The target was a BrnT family toxin from Paracoccaceae, or possibly one domain of it. The site lay across its strands and the adjoining loops and helices, and the binder was a nanobody with three binding loops, CDR1 to CDR3.

Target sequence: MKFEYDPDKSAANREKHGIDFDEAQALWDDPYLIEAPAKVTDEPRFLAVGMIGARHWTAVYTHRSDRVRIISVRRARKQEIDHYEGD

Starting nanobody: QVQLVESGGGLVQPGGSLRLSCAASGFPVSRGFMNWYRQVPGQGLEWVTSITRRGFLYYADSVKGRFTVSRDNPKSTVSLQMNSLKPEDTGVYYCMAFITEGGPSLHWGQGTQVTVSS

Co-folded model of the target and the binder:
Amino acid sequence: MKFEYDPDKSAANREKHGIDFDEAQALWDDPYLIEAPAKVTDEPRFLAVGMIGARHWTAVYTHRSDRVRIISVRRARKQEIDHYEGD
Amino acid sequence: QVQLVESGGGLVQPGGSLRLSCAASGFPVSRGFMNWYRQVPGQGLEWVTSITRRGFLYYADSVKGRFTVSRDNPKSTVSLQMNSLKPEDTGVYYCMAFITEGGPSLHWGQGTQVTVSS
Repeated sequence: MKFEYDPDKSAANREKHGIDFDEAQALWDDPYLIEAPAKVTDEPRFLAVGMIGARHWTAVYTHRSDRVRIISVRRARKQEIDHYEGD
Repeated sequence: QVQLVESGGGLVQPGGSLRLSCAASGFPVSRGFMNWYRQVPGQGLEWVTSITRRGFLYYADSVKGRFTVSRDNPKSTVSLQMNSLKPEDTGVYYCMAFITEGGPSLHWGQGTQVTVSS
């Protein structure tokens, strides 16, 4: 309901990173999700780092009116995991 | 109901200072990803600054060193101290909350006008 995305990019993300943008929506159920602005050129983008099950993921997203647009999702990097865990 | 109300805008000369306030109700402000945006005349909506749920602070390059964002959890407010103001800082400043409890949702205030002019 509150998410949008390009279906072709979602399918490509699953092929490349092992997760599509429907599955990635569960990231926002993580009460410990951390957020940061990403570097932007035209439209502000944000990073979300959190867990789905036992795995850490990093999503790039933007705000569109009252919706979250998911742009890409990948496994979180070590530095992002360390930040999430407070180490 | 989530509500955000900005205040503290006004007319100020270049080099001056203003302090904006965003009063949040309907959620604990510490549980929101809190942001300031501005609508500059003739330009789109521009991100200015953020304070995360964990208290990390982020600033757009154009305002670093001049603006300071802060949060007062007991008073349920987010503040934006703006120093060394320039005419290009003129615009309508909006507080925005991104809340994930119960599914993600975006909430915008009505905005407060900041005018930097001689």

Residues are numbered sequentially along each chain, without antibody-specific numbering. Nothing was measured in a lab: every structure and every outcome was computed. Each mutant carried one replacement in the nanobody and was compared with the running best, which at first was the starting design.

## Mutant 1: position 33

The first mutant had asparagine in place of Phe33, a CDR1 residue resting against the target's Glu35 and Phe46. The predicted effect was plainly negative. No reliable docked structure emerged, so new contacts could not be read. A small amide probably could not cover the surface that the ring had.

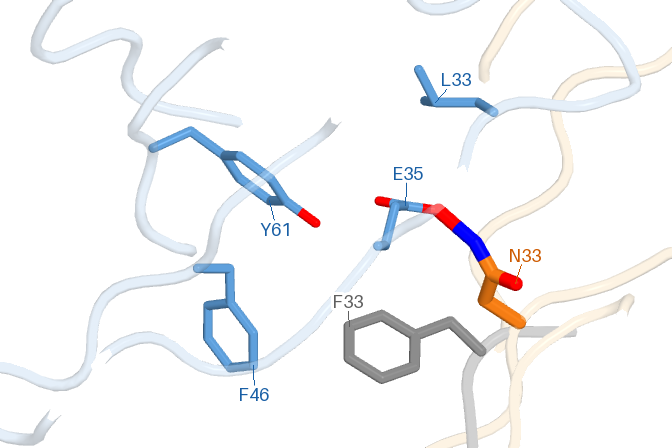
Asparagine (orange) in place of Phe33 (gray), with the target's Leu33, Glu35, Phe46 and Tyr61 in blue. These views use one predicted model apiece and draw its polar contacts as dashes; the text counts only contacts that most of the models share.

## Mutant 2: position 56

In CDR2, leucine went in place of Phe56, which lay against the target's His83. The predicted effect was neutral, and phenylalanine stayed. Leucine only grazed His83, suggesting that close ring-to-ring contact was dispensable here.

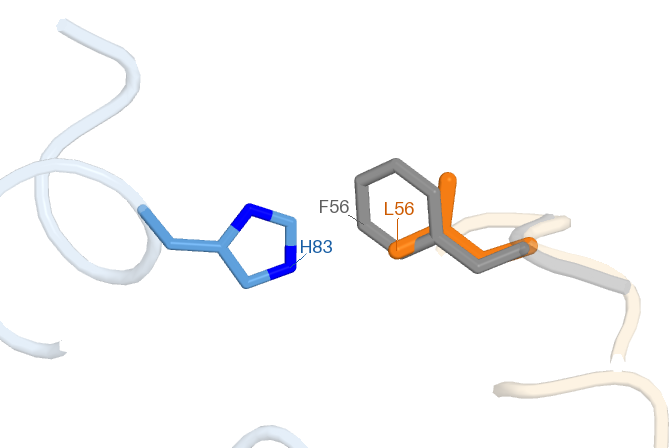
Leucine in place of Phe56, shown with the target's His83.

## Mutant 3: position 98

Glutamate was put in place of Phe98, a CDR3 residue touching the target's Trp28, Tyr61 and Val68. The predicted effect was strongly positive, and this mutant became the running best.

Glu98 kept touching Tyr61 and formed hydrogen bonds with Trp28, Tyr61 and His63. All three target side chains carry an NH or OH that a carboxylate can accept a bond from and a phenyl ring cannot. That gain apparently outweighed the like charge of the target's nearby Glu35. The binder's Phe33 also gained contact with the target's His63, and its Trp47 with Phe46, while its Arg53 stopped leaning on Leu33.

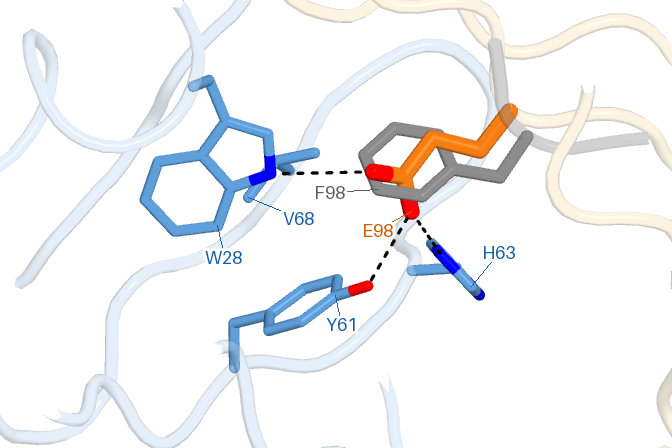
Glutamate in place of Phe98, with the target's Trp28, Tyr61, His63 and Val68.

## Mutant 4: position 106

Leu106 of CDR3 sat against the target's His63, Asp66 and Arg67. With arginine in its place, the predicted effect was strongly negative. The complex could not be modelled with confidence. The long side chain may have lacked room, and its charge may have been unwelcome near the target's Arg67.

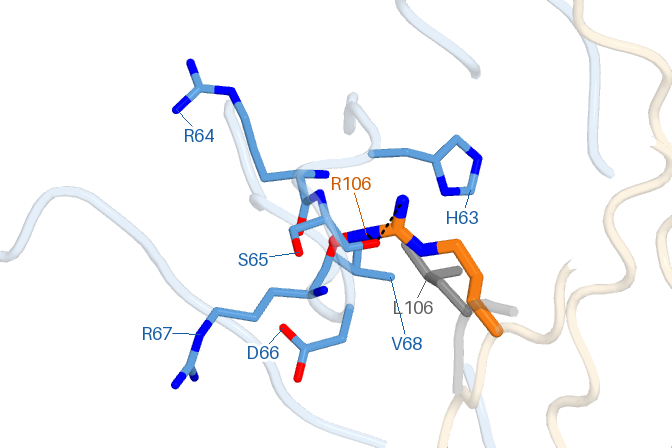
Arginine in place of Leu106, beside target residues His63 to Val68.

## Mutant 5: position 106

Asparagine was tried in place of the same Leu106, beside the target's His63, Asp66 and Arg67. The predicted effect was negligible, so leucine remained.

Asn106 touched the target's His63 and Asp66, hydrogen-bonded to the backbone of Ser65 and Arg67, and joined Asp66 backbone to backbone. The binder's Arg54 and Glu98 picked up contacts with the target's Tyr32 and His63, respectively, but its Tyr37 lost a hydrogen bond to His63. Gains and losses seemed to cancel for a residue of about leucine's size.

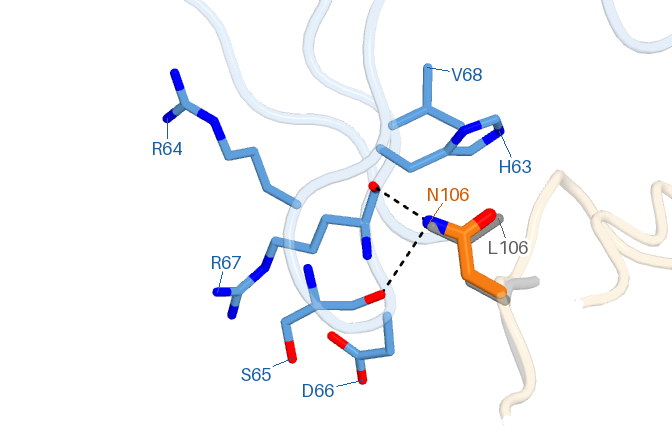
Asparagine in place of Leu106, beside target residues His63 to Val68.

## Mutant 6: position 50

This mutant carried tyrosine in place of Ser50, a CDR2 residue that only brushed the target's Phe46. The predicted effect was large and negative, and the nanobody had no dependable placement on the target. Serine's light contact probably did not mean there was room for a ring.

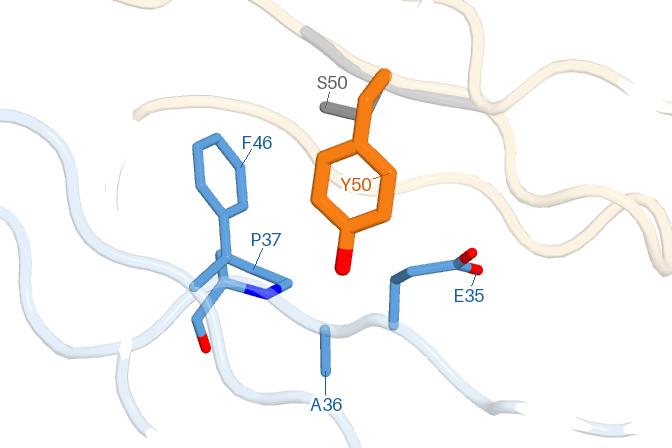
Tyrosine in place of Ser50, overlaid on the earlier design's pose, with the target's Glu35, Ala36, Pro37 and Phe46.

## Mutant 7: position 52

Histidine went in place of Thr52, which touched the target's Glu35 from CDR2. A plainly positive predicted effect made this the running best, with Glu98 retained.

His52 lay along the target's Ile34 and Glu35, hydrogen-bonding to the backbone of Leu33 and Glu35 and to the Glu35 side chain. The binder's Phe33 lost its contact with the target's His63. Histidine's longer reach and two ring nitrogens likely suited the polar groups along this strand.

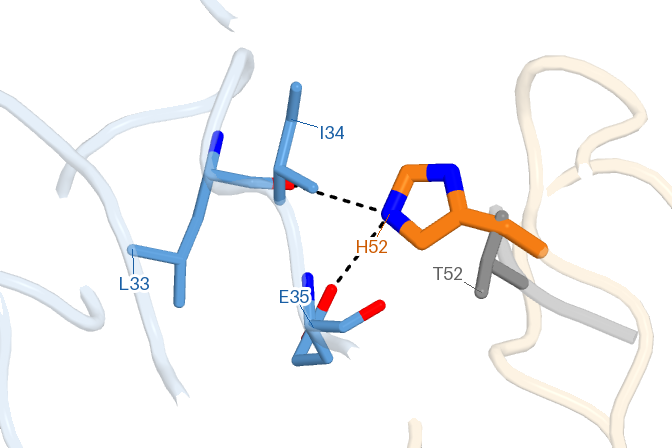
Histidine in place of Thr52, with the target's Leu33, Ile34 and Glu35.

## Mutant 8: position 96

Met96 in CDR3 leaned on the target's His63, and serine was put in its place. The predicted effect was clearly negative.

Ser96 held no lasting contact, and the nanobody shifted. Its Phe33, Ser50 and Glu98 gained contacts with the target's Ala36, Pro37 and His63, respectively. However, its Tyr37 lost the bond to His63, and its Trp47 left Pro44 and Phe46. Methionine's length may have helped seat these framework residues.

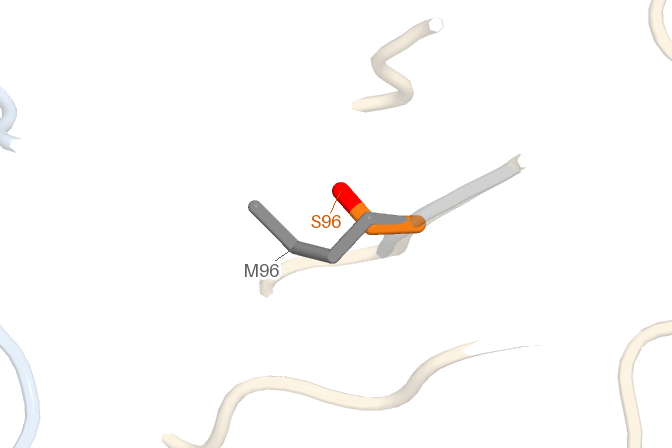
Serine in place of Met96, with the old binder overlaid on the mutant's pose.

## Mutant 9: position 58

Next came tryptophan in place of Tyr58, a CDR2 residue covering the target's Ala36 and Pro37. The predicted effect proved plainly negative. Tryptophan touched the same two residues, so the contacts did not explain the loss.

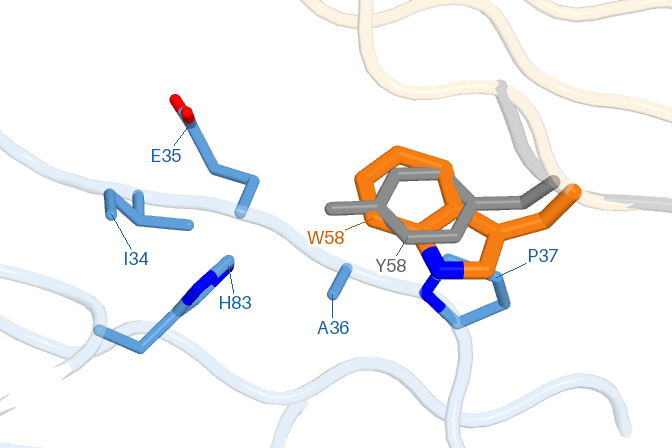
Tryptophan in place of Tyr58, with target residues Ile34 to Pro37 and His83.

## Mutant 10: position 56

Glycine was placed where Phe56 had met the target's His83. Here the predicted effect was strongly negative. Gly56 made no stable contact, and the binder's His52 lost its bond to the target's Glu35 side chain. Since leucine had been tolerated, some bulk was probably needed to support CDR2, which glycine may also have made more flexible.

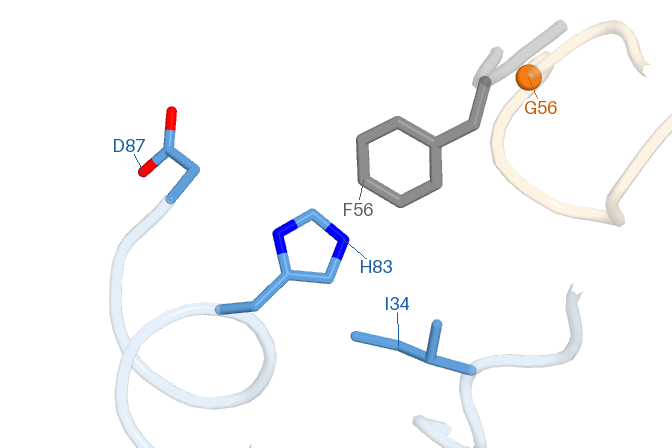
Glycine in place of Phe56, with the target's Ile34, His83 and Asp87.

## Mutant 11: position 106

Phenylalanine went in place of Leu106, the neighbor of the target's His63, Asp66 and Arg67. The predicted effect was negative by a wide margin.

The ring kept those contacts and added the target's Val68. Yet the binder's Tyr37 lost its bond to His63, and its Trp47 came away from Pro44 and Phe46. The extra bulk may have levered the framework off the target. A size limit would also fit the arginine and asparagine results.

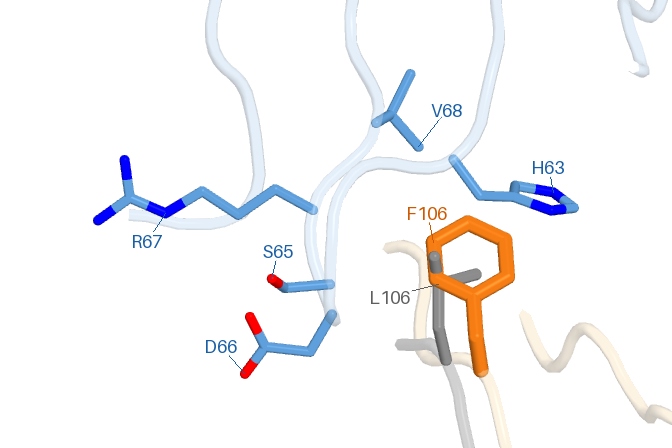
Phenylalanine in place of Leu106, with the target's His63 and Ser65 to Val68.

## Mutant 12: position 104

Pro104 in CDR3 touched the target's Lys2, Phe3, Trp28 and Val68. Tyrosine in its place had a strongly negative predicted effect.

Tyr104 kept all those contacts except Lys2. The binder's Glu98 pressed closer to the target's His63 but lost its hydrogen bond to Trp28, suggesting that the large ring disturbed the neighboring polar network.

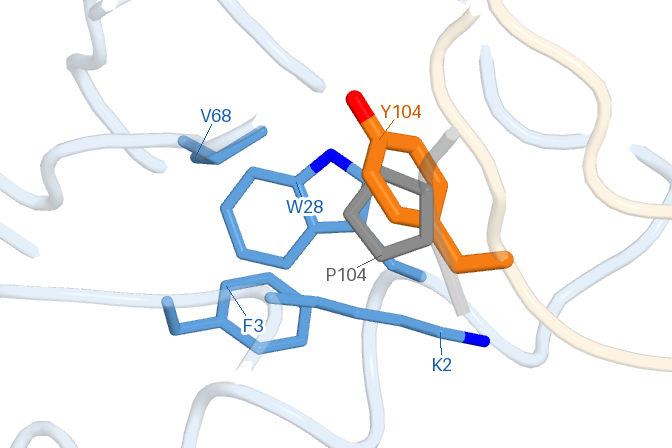
Tyrosine in place of Pro104, with the target's Lys2, Phe3, Trp28 and Val68.

## Mutant 13: position 104

Leucine was then tried in place of Pro104, against the target's Lys2, Phe3, Trp28 and Val68. The predicted effect was clearly positive, and Leu104 joined Glu98 and His52 in the running best.

Leucine kept all four contacts and added a hydrogen bond from its backbone to Lys2, while the binder's Leu106 reached Val68. A medium-sized nonpolar side chain seemed to suit this largely hydrophobic patch. Removing proline also freed a backbone NH, which may have helped.

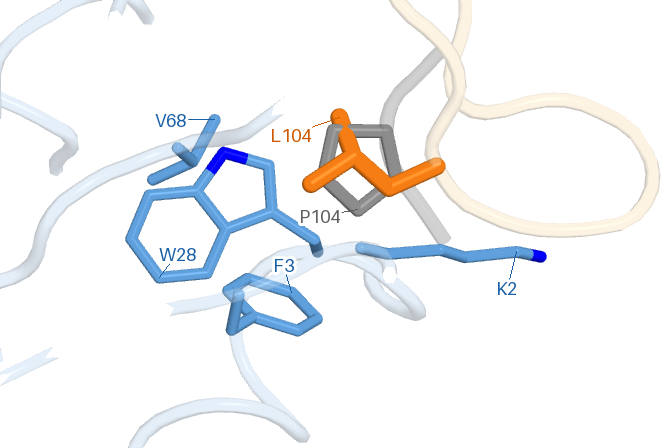
Leucine in place of Pro104, with the target's Lys2, Phe3, Trp28 and Val68.

## Mutant 14: position 54

Lysine went in place of Arg54, a CDR2 residue that touched the target's Ile34 and hydrogen-bonded to the backbone of Tyr32 and Tyr84. The predicted effect was essentially neutral, and arginine was kept. Lysine retained only the Ile34 contact, so the two bonds apparently contributed little.

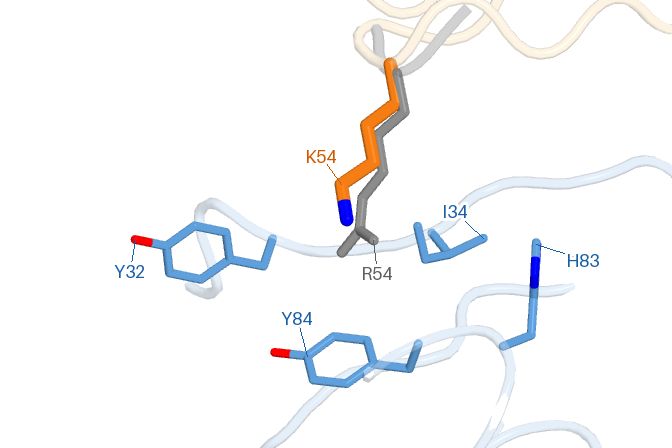
Lysine in place of Arg54, with the target's Tyr32, Ile34, His83 and Tyr84.

## Mutant 15: position 98

Glu98 was bonded to the target's Trp28, Tyr61 and His63, and touched Glu35. Putting leucine in its place gave a large negative predicted effect.

Leu98 touched only Tyr61, and the binder's Leu106 lost the target's Val68. Removing the like charge beside Glu35 evidently did not repay the lost hydrogen bonds.

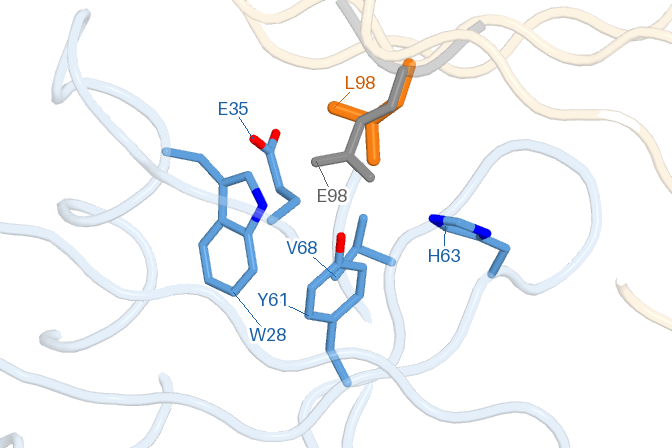
Leucine in place of Glu98, with the target's Trp28, Glu35, Tyr61, His63 and Val68.

## Mutant 16: position 98

Asparagine was put in place of Glu98, the partner of the target's Trp28, Tyr61 and His63. Its predicted effect was strongly negative.

Asn98 bonded to His63 alone. The binder's Tyr58 gained a bond to the backbone of the target's Glu35, while its Leu104 lost the bond to Lys2. Shorter and uncharged, asparagine probably could not engage all three partners.

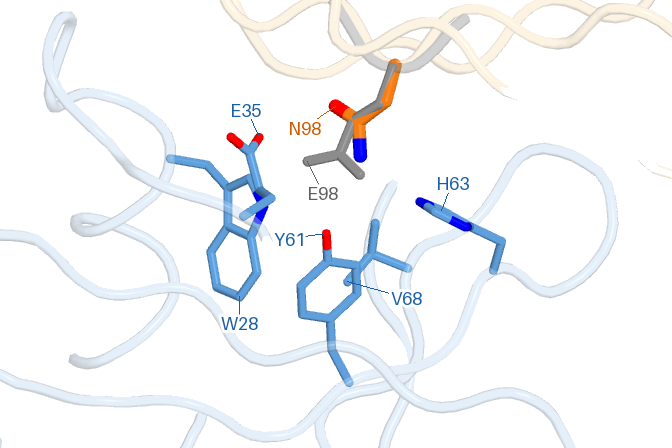
Asparagine in place of Glu98, with the target's Trp28, Glu35, Tyr61, His63 and Val68.

## Mutant 17: position 104

Serine went in place of Leu104, which lay against the target's Lys2, Phe3, Trp28 and Val68 and bonded to Lys2. The predicted effect was plainly negative.

Ser104 instead touched the target's Met1, bonded to it backbone to backbone, and bonded to the backbone of Trp28. Serine also has a free backbone NH, so leucine's advantage likely depended on its nonpolar side chain.

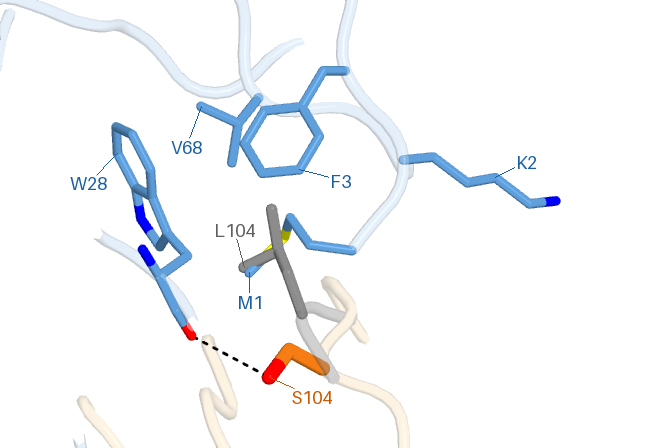
Serine in place of Leu104, with the target's Met1, Lys2, Phe3, Trp28 and Val68.

## Mutant 18: position 98

Tryptophan was tried in place of Glu98, amid its bonds to the target's Trp28, Tyr61 and His63. The predicted effect was strongly negative, with no trustworthy model of the complex. The indole was probably too bulky, and it could not accept hydrogen bonds as the carboxylate had.

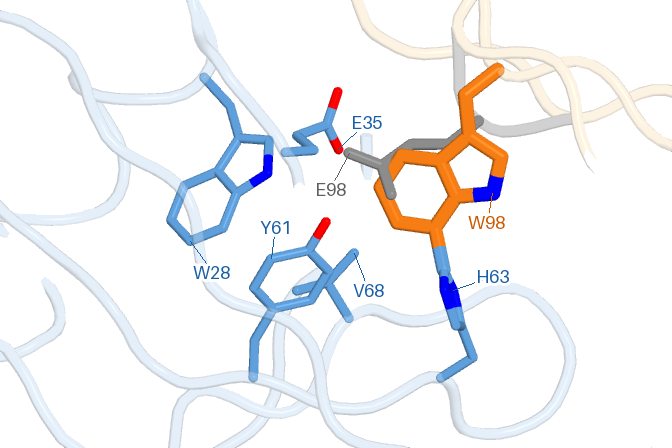
Tryptophan in place of Glu98, with the target's Trp28, Glu35, Tyr61, His63 and Val68.

## The resulting design

The best design overall was mutant 13, with histidine in place of Thr52, glutamate in place of Phe98 and leucine in place of Pro104. Its interface was modelled with confidence, and it was predicted to be far better than the start.

Final nanobody: QVQLVESGGGLVQPGGSLRLSCAASGFPVSRGFMNWYRQVPGQGLEWVTSIHRRGFLYYADSVKGRFTVSRDNPKSTVSLQMNSLKPEDTGVYYCMAEITEGGLSLHWGQGTQVTVSS

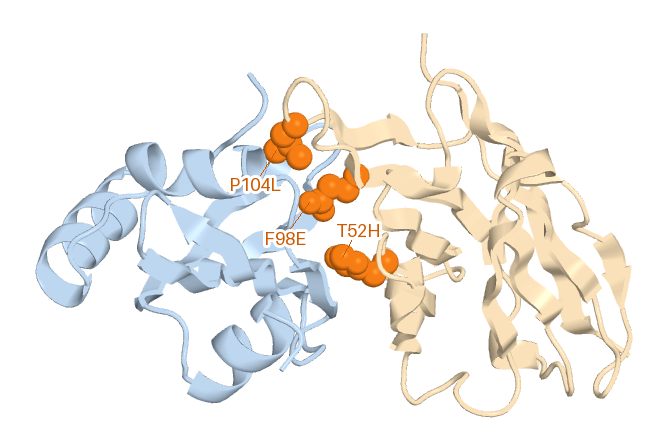
The whole final complex, with the target pale blue, the binder pale orange and the side chains that differ from the start as orange spheres.

## What this target wants from a binder

The predictions favored, above all, glutamate at binder position 98, where it could bond to the target's Trp28, Tyr61 and His63 together. Nonpolar, aromatic and shorter polar residues all did far worse. They also favored histidine at 52, along the target's Leu33 to Glu35, and leucine at 104, against Phe3, Trp28 and Val68. At 104, tyrosine seemed too large and serine too small and polar.

Around these, the predictions favored keeping the binder's Phe33, Tyr58 and Met96, a small residue at 50, a substantial nonpolar one at 56, and leucine or asparagine at 106. Position 54 accepted either arginine or lysine. The framework's Tyr37 and Trp47 were never replaced, but their contacts with the target's His63, Pro44 and Phe46 were lost together in two poorer mutants.

The predictions argued against adding bulk at 50, 58 or 106 and against stripping it from 33, 56 or 96. A new contact was worth little when it came at the cost of those already in place.